# Side-chain chemistry at a nanobody interface with a NUMOD4 domain

The site on this NUMOD4 domain-containing protein from Saprospirales posed a mixed chemical problem. Formed largely by loops, it placed aromatic rings among acidic, basic and amide side chains, so a binder had to cover greasy surface while accommodating the polar groups beside it.

Target sequence: METNTTKSFWNECWAKVTTRVPTKQKDYYFSDYGRVKSIDKVTEKEQFLKGSKTIQGFMLLNLRLEGDSTQGSYIHKLVAEEFCKKENDAQKFVVHIDQDNLNNHYQNLKWMTQREMTDFQIKNGVYDPKNRKPSPLNKMNPTRVLSLKKRLKEGKTKKQILAKNFKITMAQLRKIEKGIDWGYITLEDDDNKNSSS

Starting nanobody (VHH) sequence: DVQLQESGGGSVQAGGSLTLSCTASGLDVYRLEMGWYRQAPGKERELIATIKGNGIAKYKDSVQGRFIITRDNTGDNTKSTVTLQMNRLKPEDTAVYYCNTYEYLAGKQTWGQGTRVTVSS

A model of the two together, with the target as the first chain:
Amino acid sequence: METNTTKSFWNECWAKVTTRVPTKQKDYYFSDYGRVKSIDKVTEKEQFLKGSKTIQGFMLLNLRLEGDSTQGSYIHKLVAEEFCKKENDAQKFVVHIDQDNLNNHYQNLKWMTQREMTDFQIKNGVYDPKNRKPSPLNKMNPTRVLSLKKRLKEGKTKKQILAKNFKITMAQLRKIEKGIDWGYITLEDDDNKNSSS
Amino acid sequence: DVQLQESGGGSVQAGGSLTLSCTASGLDVYRLEMGWYRQAPGKERELIATIKGNGIAKYKDSVQGRFIITRDNTGDNTKSTVTLQMNRLKPEDTAVYYCNTYEYLAGKQTWGQGTRVTVSS
Repeated sequence: METNTTKSFWNECWAKVTTRVPTKQKDYYFSDYGRVKSIDKVTEKEQFLKGSKTIQGFMLLNLRLEGDSTQGSYIHKLVAEEFCKKENDAQKFVVHIDQDNLNNHYQNLKWMTQREMTDFQIKNGVYDPKNRKPSPLNKMNPTRVLSLKKRLKEGKTKKQILAKNFKITMAQLRKIEKGIDWGYITLEDDDNKNSSS
Repeated sequence: DVQLQESGGGSVQAGGSLTLSCTASGLDVYRLEMGWYRQAPGKERELIATIKGNGIAKYKDSVQGRFIITRDNTGDNTKSTVTLQMNRLKPEDTAVYYCNTYEYLAGKQTWGQGTRVTVSS
């Protein structure tokens, strides 16, 4: 997964990671887009972070705490706890709806009970690989949209080639270019840095 | 499929207030981001406010402090109603206002029919 260096998407909301004891040098933040960053407590320098991938394929944020200890926090759990509504208190598991454990956008995360998670896994082919559904074609996300808009502004590649490379139709590309679709993803996201980032 | 039903709008003098409403219907709509775009005569459609399923809202600078977006989800999670309270209206707020839902996983937006708001001097 490529680290996105965009300062902020205009509708992106950030929250601070809470720790049992204070962090050593930096404060850590996560967003409803599933991004993570640190801000140095002294210099206030902002740095976007990639995180670490666990053996199970989840993204982990490692934090340096006072007293030379560390804390690992699952990014999907941070995002879900802050930005995702539970239907009831029995829902204790966070599931990636598109089955991509790297996609921590809050709309891709859903609280489920154990039973709901098992039913989801059965429906989506985890227990029956022969019926596993392929990933949807033409799936866009904020990072791909930003890349597409950047390529469109550069004007060095024919639009038909861009549409094929991004696996979308020309109609979809034109809607994105005009801001009708994905209007909240702009190349001027640096203007959003004037917010609390 | 998500379906949107808009209501509200009309004409008001500058300084007045109006309320727009939009009800989204569909499976799991409580998880969708909803919002309002507007299109003034001769201008491109612009996103002015969004609200997430958990109630967190964002506003474009031109409406911040004057417009308030709120959201009420039904207990069965198949309907969400979003309200845009528009206060201290200005003539430049005159536009057709469109309710919008955004389904991140499908990359799909759904639009309301449009609601005219006219603010006279």

Both chains were numbered sequentially, without an antibody numbering scheme. All structures and changes in binding were computational predictions, and none was checked by experiment. Each candidate was made from the best design so far, the incumbent, and compared with it.

## CDR1 and CDR2

The first candidate combined D to A at position 28, R to K at position 31 and I to A at position 56. It was far inferior by the score, and the starting design was kept. Binder A28 gave up a salt bridge to target K110, and A56 no longer lay against target F83. Binder K31 hydrogen-bonded to target Y106 and L109, whereas the arginine had engaged the backbone of target Q107. The whole nanobody also shifted, so the loss could not be assigned to one replacement.

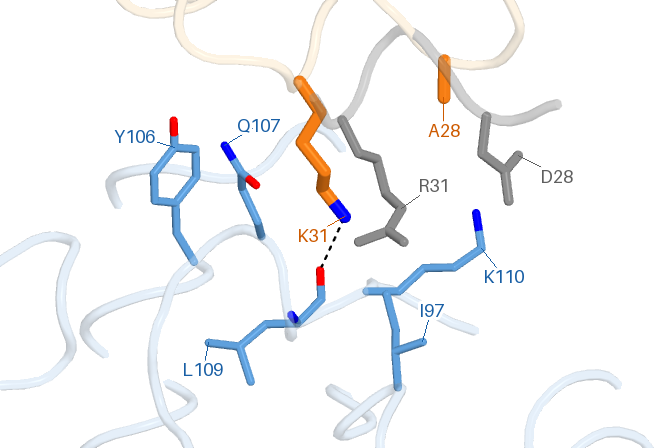
R to K at position 31 and D to A at position 28 with target Y106, Q107, L109 and K110; old side chains are gray, new ones orange and target residues blue. Throughout, dashed lines are the polar contacts of just the one model drawn; the description keeps to bonds found in a majority of the models.

Replacing I with R at position 56 raised predicted affinity, and this candidate became the incumbent. The isoleucine had rested on target F83. The arginine instead lay along target C13, hydrogen-bonded to the backbone of target W14 and formed a salt bridge with target E82. Its long stem and charged tip probably suited a patch offering both packing surface and polar partners.

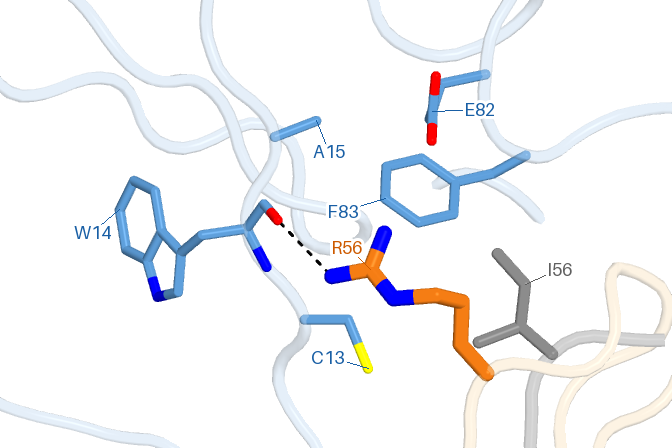
I to R at position 56, with target C13, W14, E82 and F83.

## CDR3

Y to F at position 102 was superior by the score and was carried forward. Binder F102 preserved the backbone hydrogen bond to target Q107 and the packing against target W182 and Y184, and added target I185. The tyrosine hydroxyl had shown no hydrogen bond to the target, so removing it plausibly spared a polar group an unrewarded stay in a hydrophobic patch.

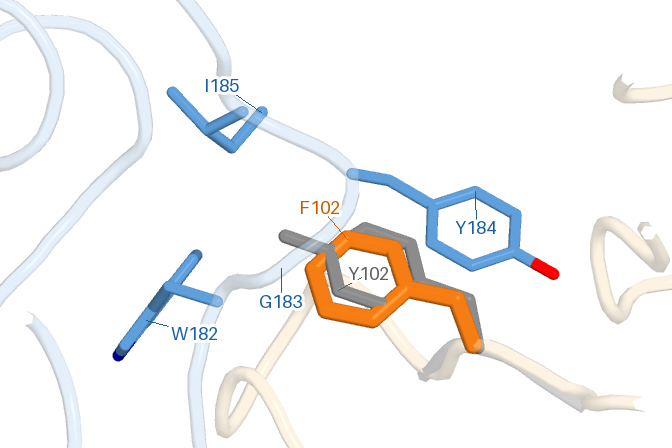
Y to F at position 102, with target W182, Y184 and I185.

With A to L at position 106, predicted affinity was essentially unchanged, and alanine was retained. Either side chain only grazed target W182, suggesting that the extra hydrocarbon found little to cover.

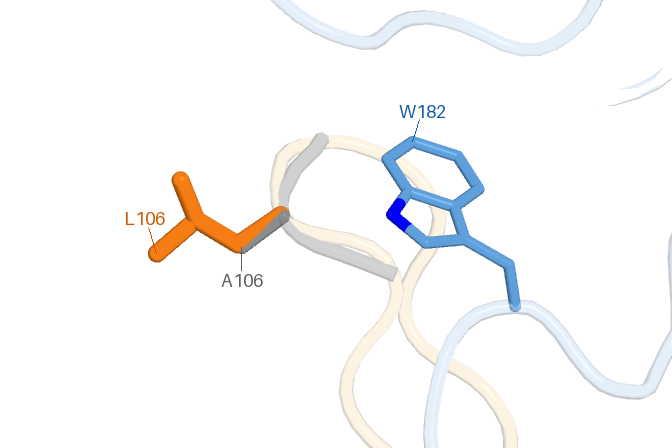
A to L at position 106, with target W182.

Y to L at position 104, L to G at position 105 and G to Y at position 107 together gave a far inferior score and were discarded. In the incumbent, binder Y104 had packed against target Y33, H105, Q107 and I185, binder L105 had covered target I97 and N108, and binder G107 had paired its backbone with that of target W182. The candidate could not be placed reliably on the target, so its contacts offered no explanation. Stripping a side chain and filling a glycine position may both have disturbed the loop.

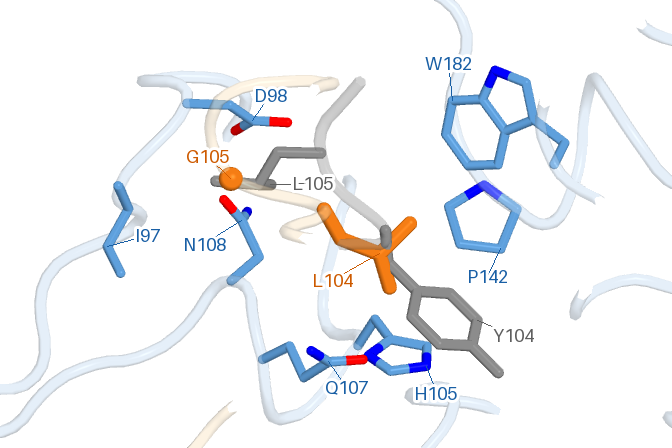
Y to L at position 104 and L to G at position 105, with target I97, H105, Q107, N108 and W182.

## CDR2 and the loops beside it

Predicted affinity fell when K to R at position 52, R to Y at position 56 and Y to S at position 59 were combined, and none was kept. Binder R52 maintained the salt bridge to target D32 and the bond to the backbone of target N11, but lost packing on target C13. Binder Y56 touched target C13 without the arginine's polar links to target W14 and E82. Position 59 merely brushed target W10 in both forms. The lost polar links were a plausible, though not isolated, cause.

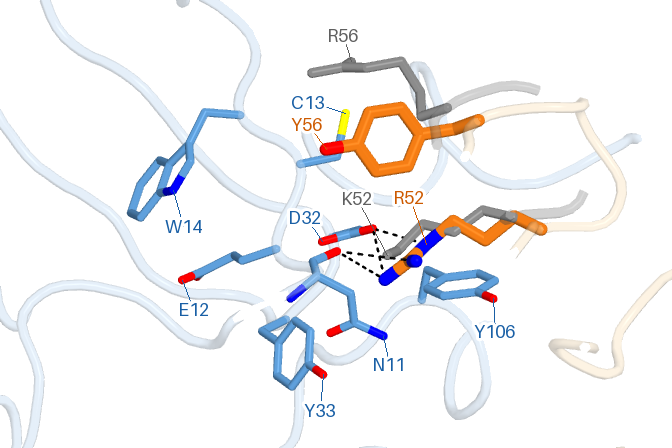
K to R at position 52 and R to Y at position 56, with target N11, C13, W14, D32 and Y106.

The next candidate carried R to I at position 31, Y to R at position 59 and Y to L at position 104. It was about level by the score and did not displace the incumbent. Binder I31 packed against target C84, Y106 and Q107 but lacked the earlier hydrogen bond, while R59 remained peripheral. Binder L104 gave up hydrogen bonds to target N11 and Y33, yet kept its backbone bond to target Q107 and packed on target H105, P142 and W182. Leucine at position 104 was thus compatible with a modelled complex, although gains and losses among the replacements may have cancelled.

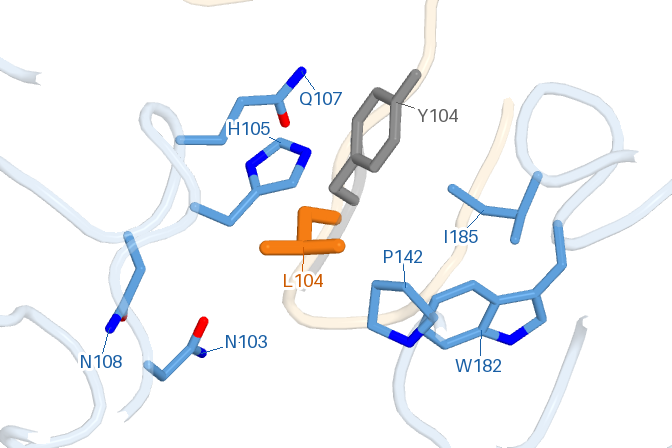
Y to L at position 104, with target H105, Q107, P142 and W182.

D to E at position 28, G to A at position 53 and K to S at position 58 gave higher predicted affinity, and all three entered the incumbent. Binder E28 kept the salt bridge to target K110, despite approaching the like charge of target E87. Binder A53 made glancing contact with target F83 and Y106, and S58 still touched target N11 but no longer W10. Nearby, binder Y30 regained contact with target E87, as did binder N54 with target F83. Better seating of the two loops may explain the gain, for which no single replacement could be credited.

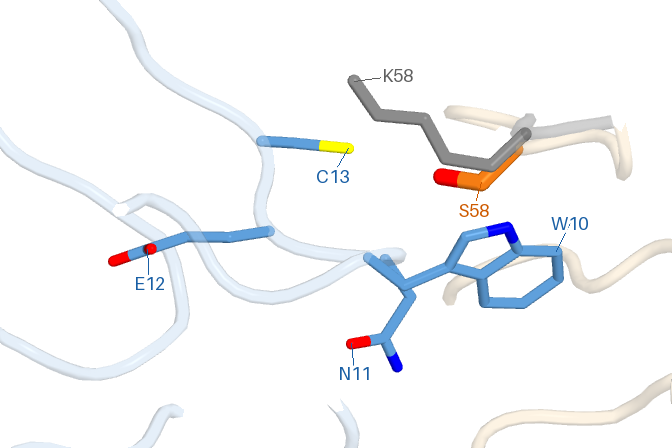
K to S at position 58, with target W10, N11 and C13.

R to Y at position 56, now made alone, proved inferior by the score, so arginine stayed. The tyrosine packed against target C13 and F83 and hydrogen-bonded to target E82, but lost the bond to the backbone of target W14. That bond, or a positive charge near the acidic residue, apparently mattered more than added ring packing; the incumbent's arginine no longer showed a direct salt bridge.

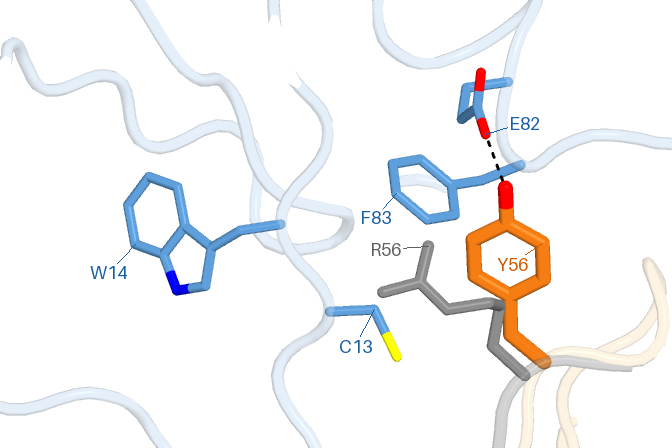
R to Y at position 56, with target C13, W14, E82 and F83.

## CDR1 and the neighboring strands

Predicted affinity was far lower after R to E at position 31, which was rejected. The glutamate formed a salt bridge with target K110, but also sat near target E87 and lost the hydrogen bond to the backbone of target Q107. Binder Y30 and N54 lost contacts as well. Since isoleucine had been tolerated here in combination, repulsion from an added negative charge seemed a likelier cause than a strict need for arginine.

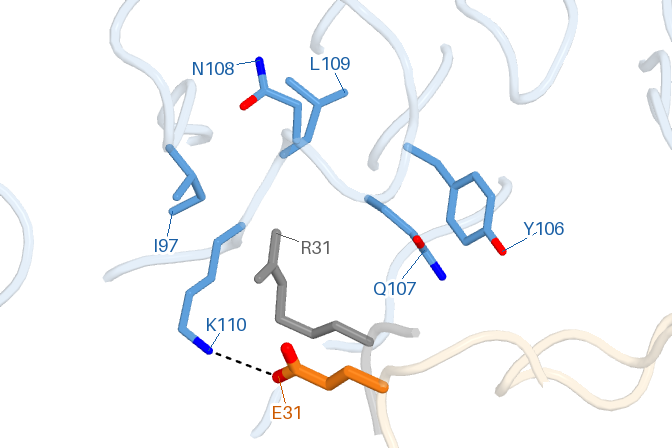
R to E at position 31, with target Q107 and K110.

N to G at position 100 was inferior by the score and was not adopted. The asparagine had held target Y184 through packing and through side-chain and backbone hydrogen bonds, whereas glycine made no lasting contact. Binder E33, G35 and T50 also lost touch with that tyrosine, suggesting that N100 helped seat it against several residues at once.

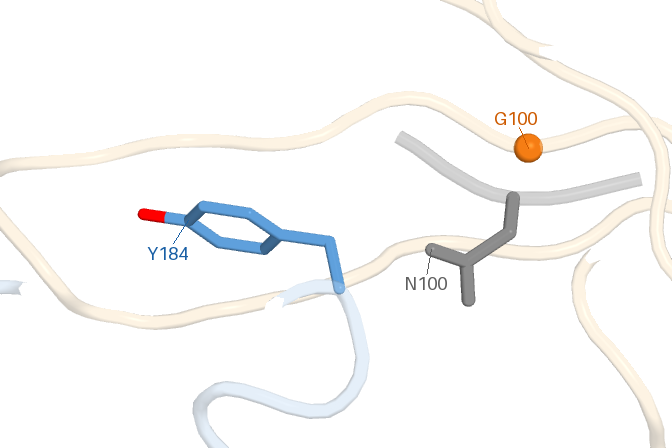
N to G at position 100, with target Y184.

Changing Y to V at position 30 lowered predicted affinity, leaving the incumbent in place. The tyrosine had lain against target K85 and E87 and hydrogen-bonded to the latter. Valine made no persistent contact, presumably because it was too short and had no polar tip. Binder N54 also lost its hold on target E82 and F83.

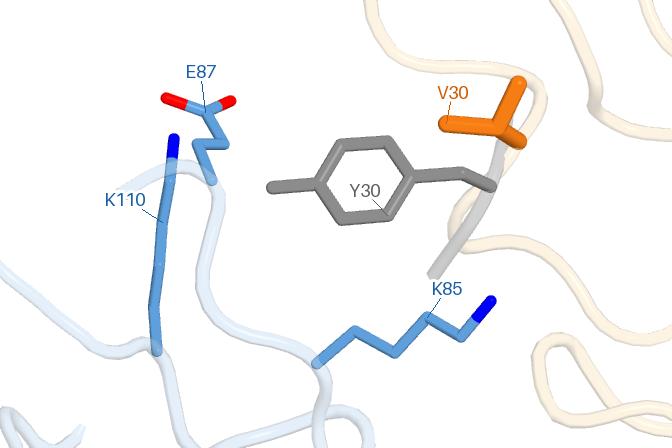
Y to V at position 30, with target K85 and E87.

A candidate with R to K at position 31, G to S at position 35 and T to E at position 50 was far inferior by the score and was dropped. Binder K31 made new bonds to target Y106 and L109, and E50 hydrogen-bonded to target W10. However, binder positions 35, 47 and 50 all lost target Y184, and the nanobody moved. Larger polar groups may have displaced that ring. Both candidates containing K31 had shifted, but neither tested it alone.

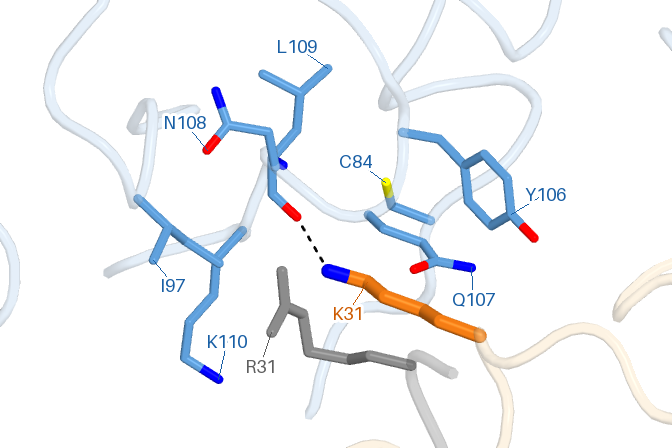
R to K at position 31, with target C84, Y106, Q107, L109 and K110.

## The CDR3 and CDR2 contact faces

F to I at position 102 gave lower predicted affinity, and phenylalanine was retained. Isoleucine kept the backbone bond to target Q107 and contact with target Y184, but reached neither W182 nor I185. Hydrophobicity alone appeared insufficient, as the broad ring spanned surface that a short branched chain could not.

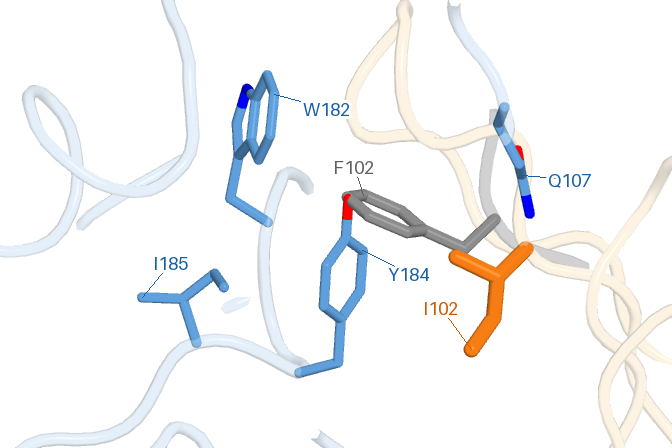
F to I at position 102, with target Q107, W182, Y184 and I185.

The score judged K to N at position 52 inferior, so lysine remained. It had paired with target D32, bonded to the backbone of target N11 and packed against target C13 and Y106. The shorter, neutral asparagine only skimmed this pocket, implying that reach and positive charge were useful there.

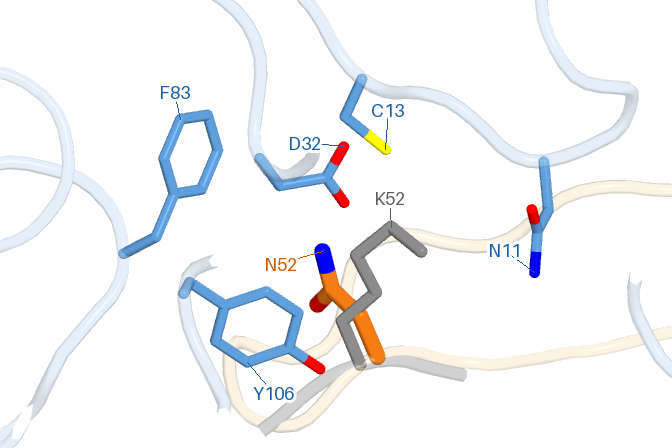
K to N at position 52, with target N11, C13, D32 and Y106.

E to D at position 33, N to S at position 54 and Y to E at position 104 yielded far lower predicted affinity and were set aside. Binder D33 exchanged target N11 and Y184 for hydrogen bonds to target Y106 and Q107, and S54 lost the bond to the backbone of target E82. Binder E104 bonded to target N11 and H105 but left target P142 and W182. The new polar contacts seemingly failed to repay lost packing and the cost of shielding a carboxylate from water, though the effects were not separated.

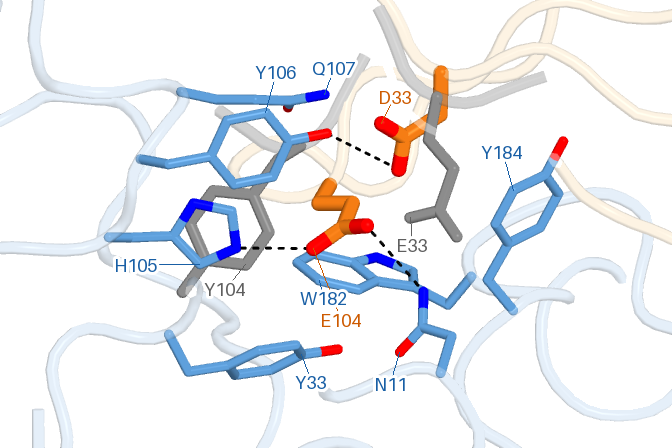
Y to E at position 104 and E to D at position 33, with target N11, H105, Y106, Q107, W182 and Y184.

S to T at position 58 made no appreciable difference to the score, and serine was kept. Threonine added packing on target W10 to the existing contact with target N11, while binder D61 lost contact with target N192. The small changes may have offset each other.

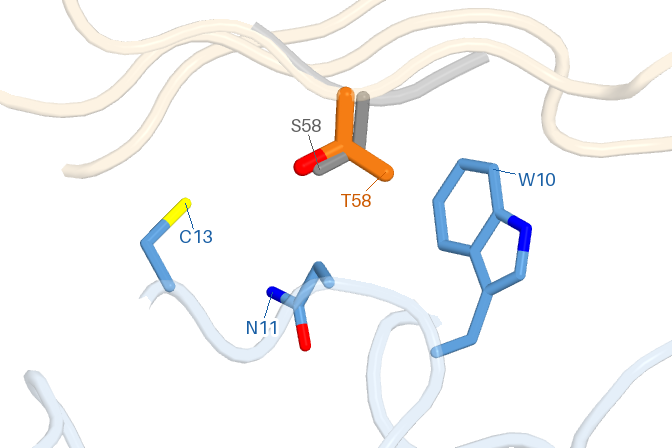
S to T at position 58, with target W10, N11 and C13.

## The complete interface

The best design overall carried E28, A53, R56, S58 and F102. It was far superior to the starting nanobody by the score, and its interface was modelled with confidence.

Final sequence: DVQLQESGGGSVQAGGSLTLSCTASGLEVYRLEMGWYRQAPGKERELIATIKANGRASYKDSVQGRFIITRDNTGDNTKSTVTLQMNRLKPEDTAVYYCNTFEYLAGKQTWGQGTRVTVSS

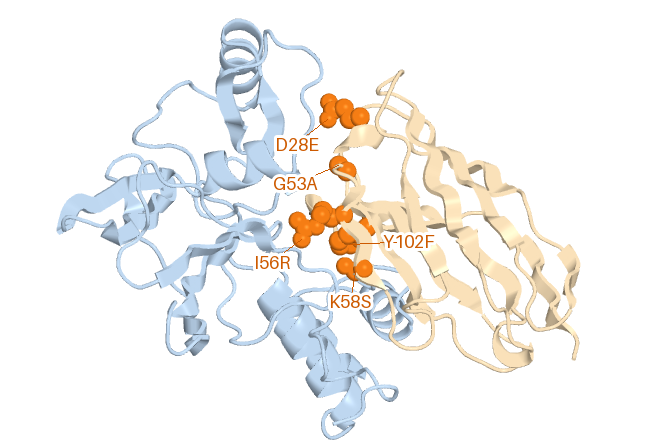
The final complex, with the target pale blue, the binder pale orange and side chains differing from the start shown as orange spheres.

The predictions favored a binder that enclosed target Y184 and its hydrophobic neighbors. This called for a ring without a hydroxyl at binder position 102 and a hydrogen-bonding asparagine at 100. Glycine at binder positions 35 and 107, threonine at 50, tyrosine or possibly leucine at 104, and leucine at 105 accompanied the better scores, on evidence from combined replacements only.

Across the rest of the site, the predictions favored long, basic side chains in CDR2, with binder K52 facing target D32 and binder R56 reaching the backbone of target W14. In CDR1, they favored tyrosine at position 30 against target K85 and E87, while an acid at 28 paired with target K110. Binder positions 58 and 106 tolerated the modest enlargements tried. The changes to avoid were an acid at position 31, tyrosine at 56, and smaller side chains at 30, 52, 100 or 102. A new salt bridge or hydrogen bond did not ensure higher predicted affinity when the surrounding contacts were lost.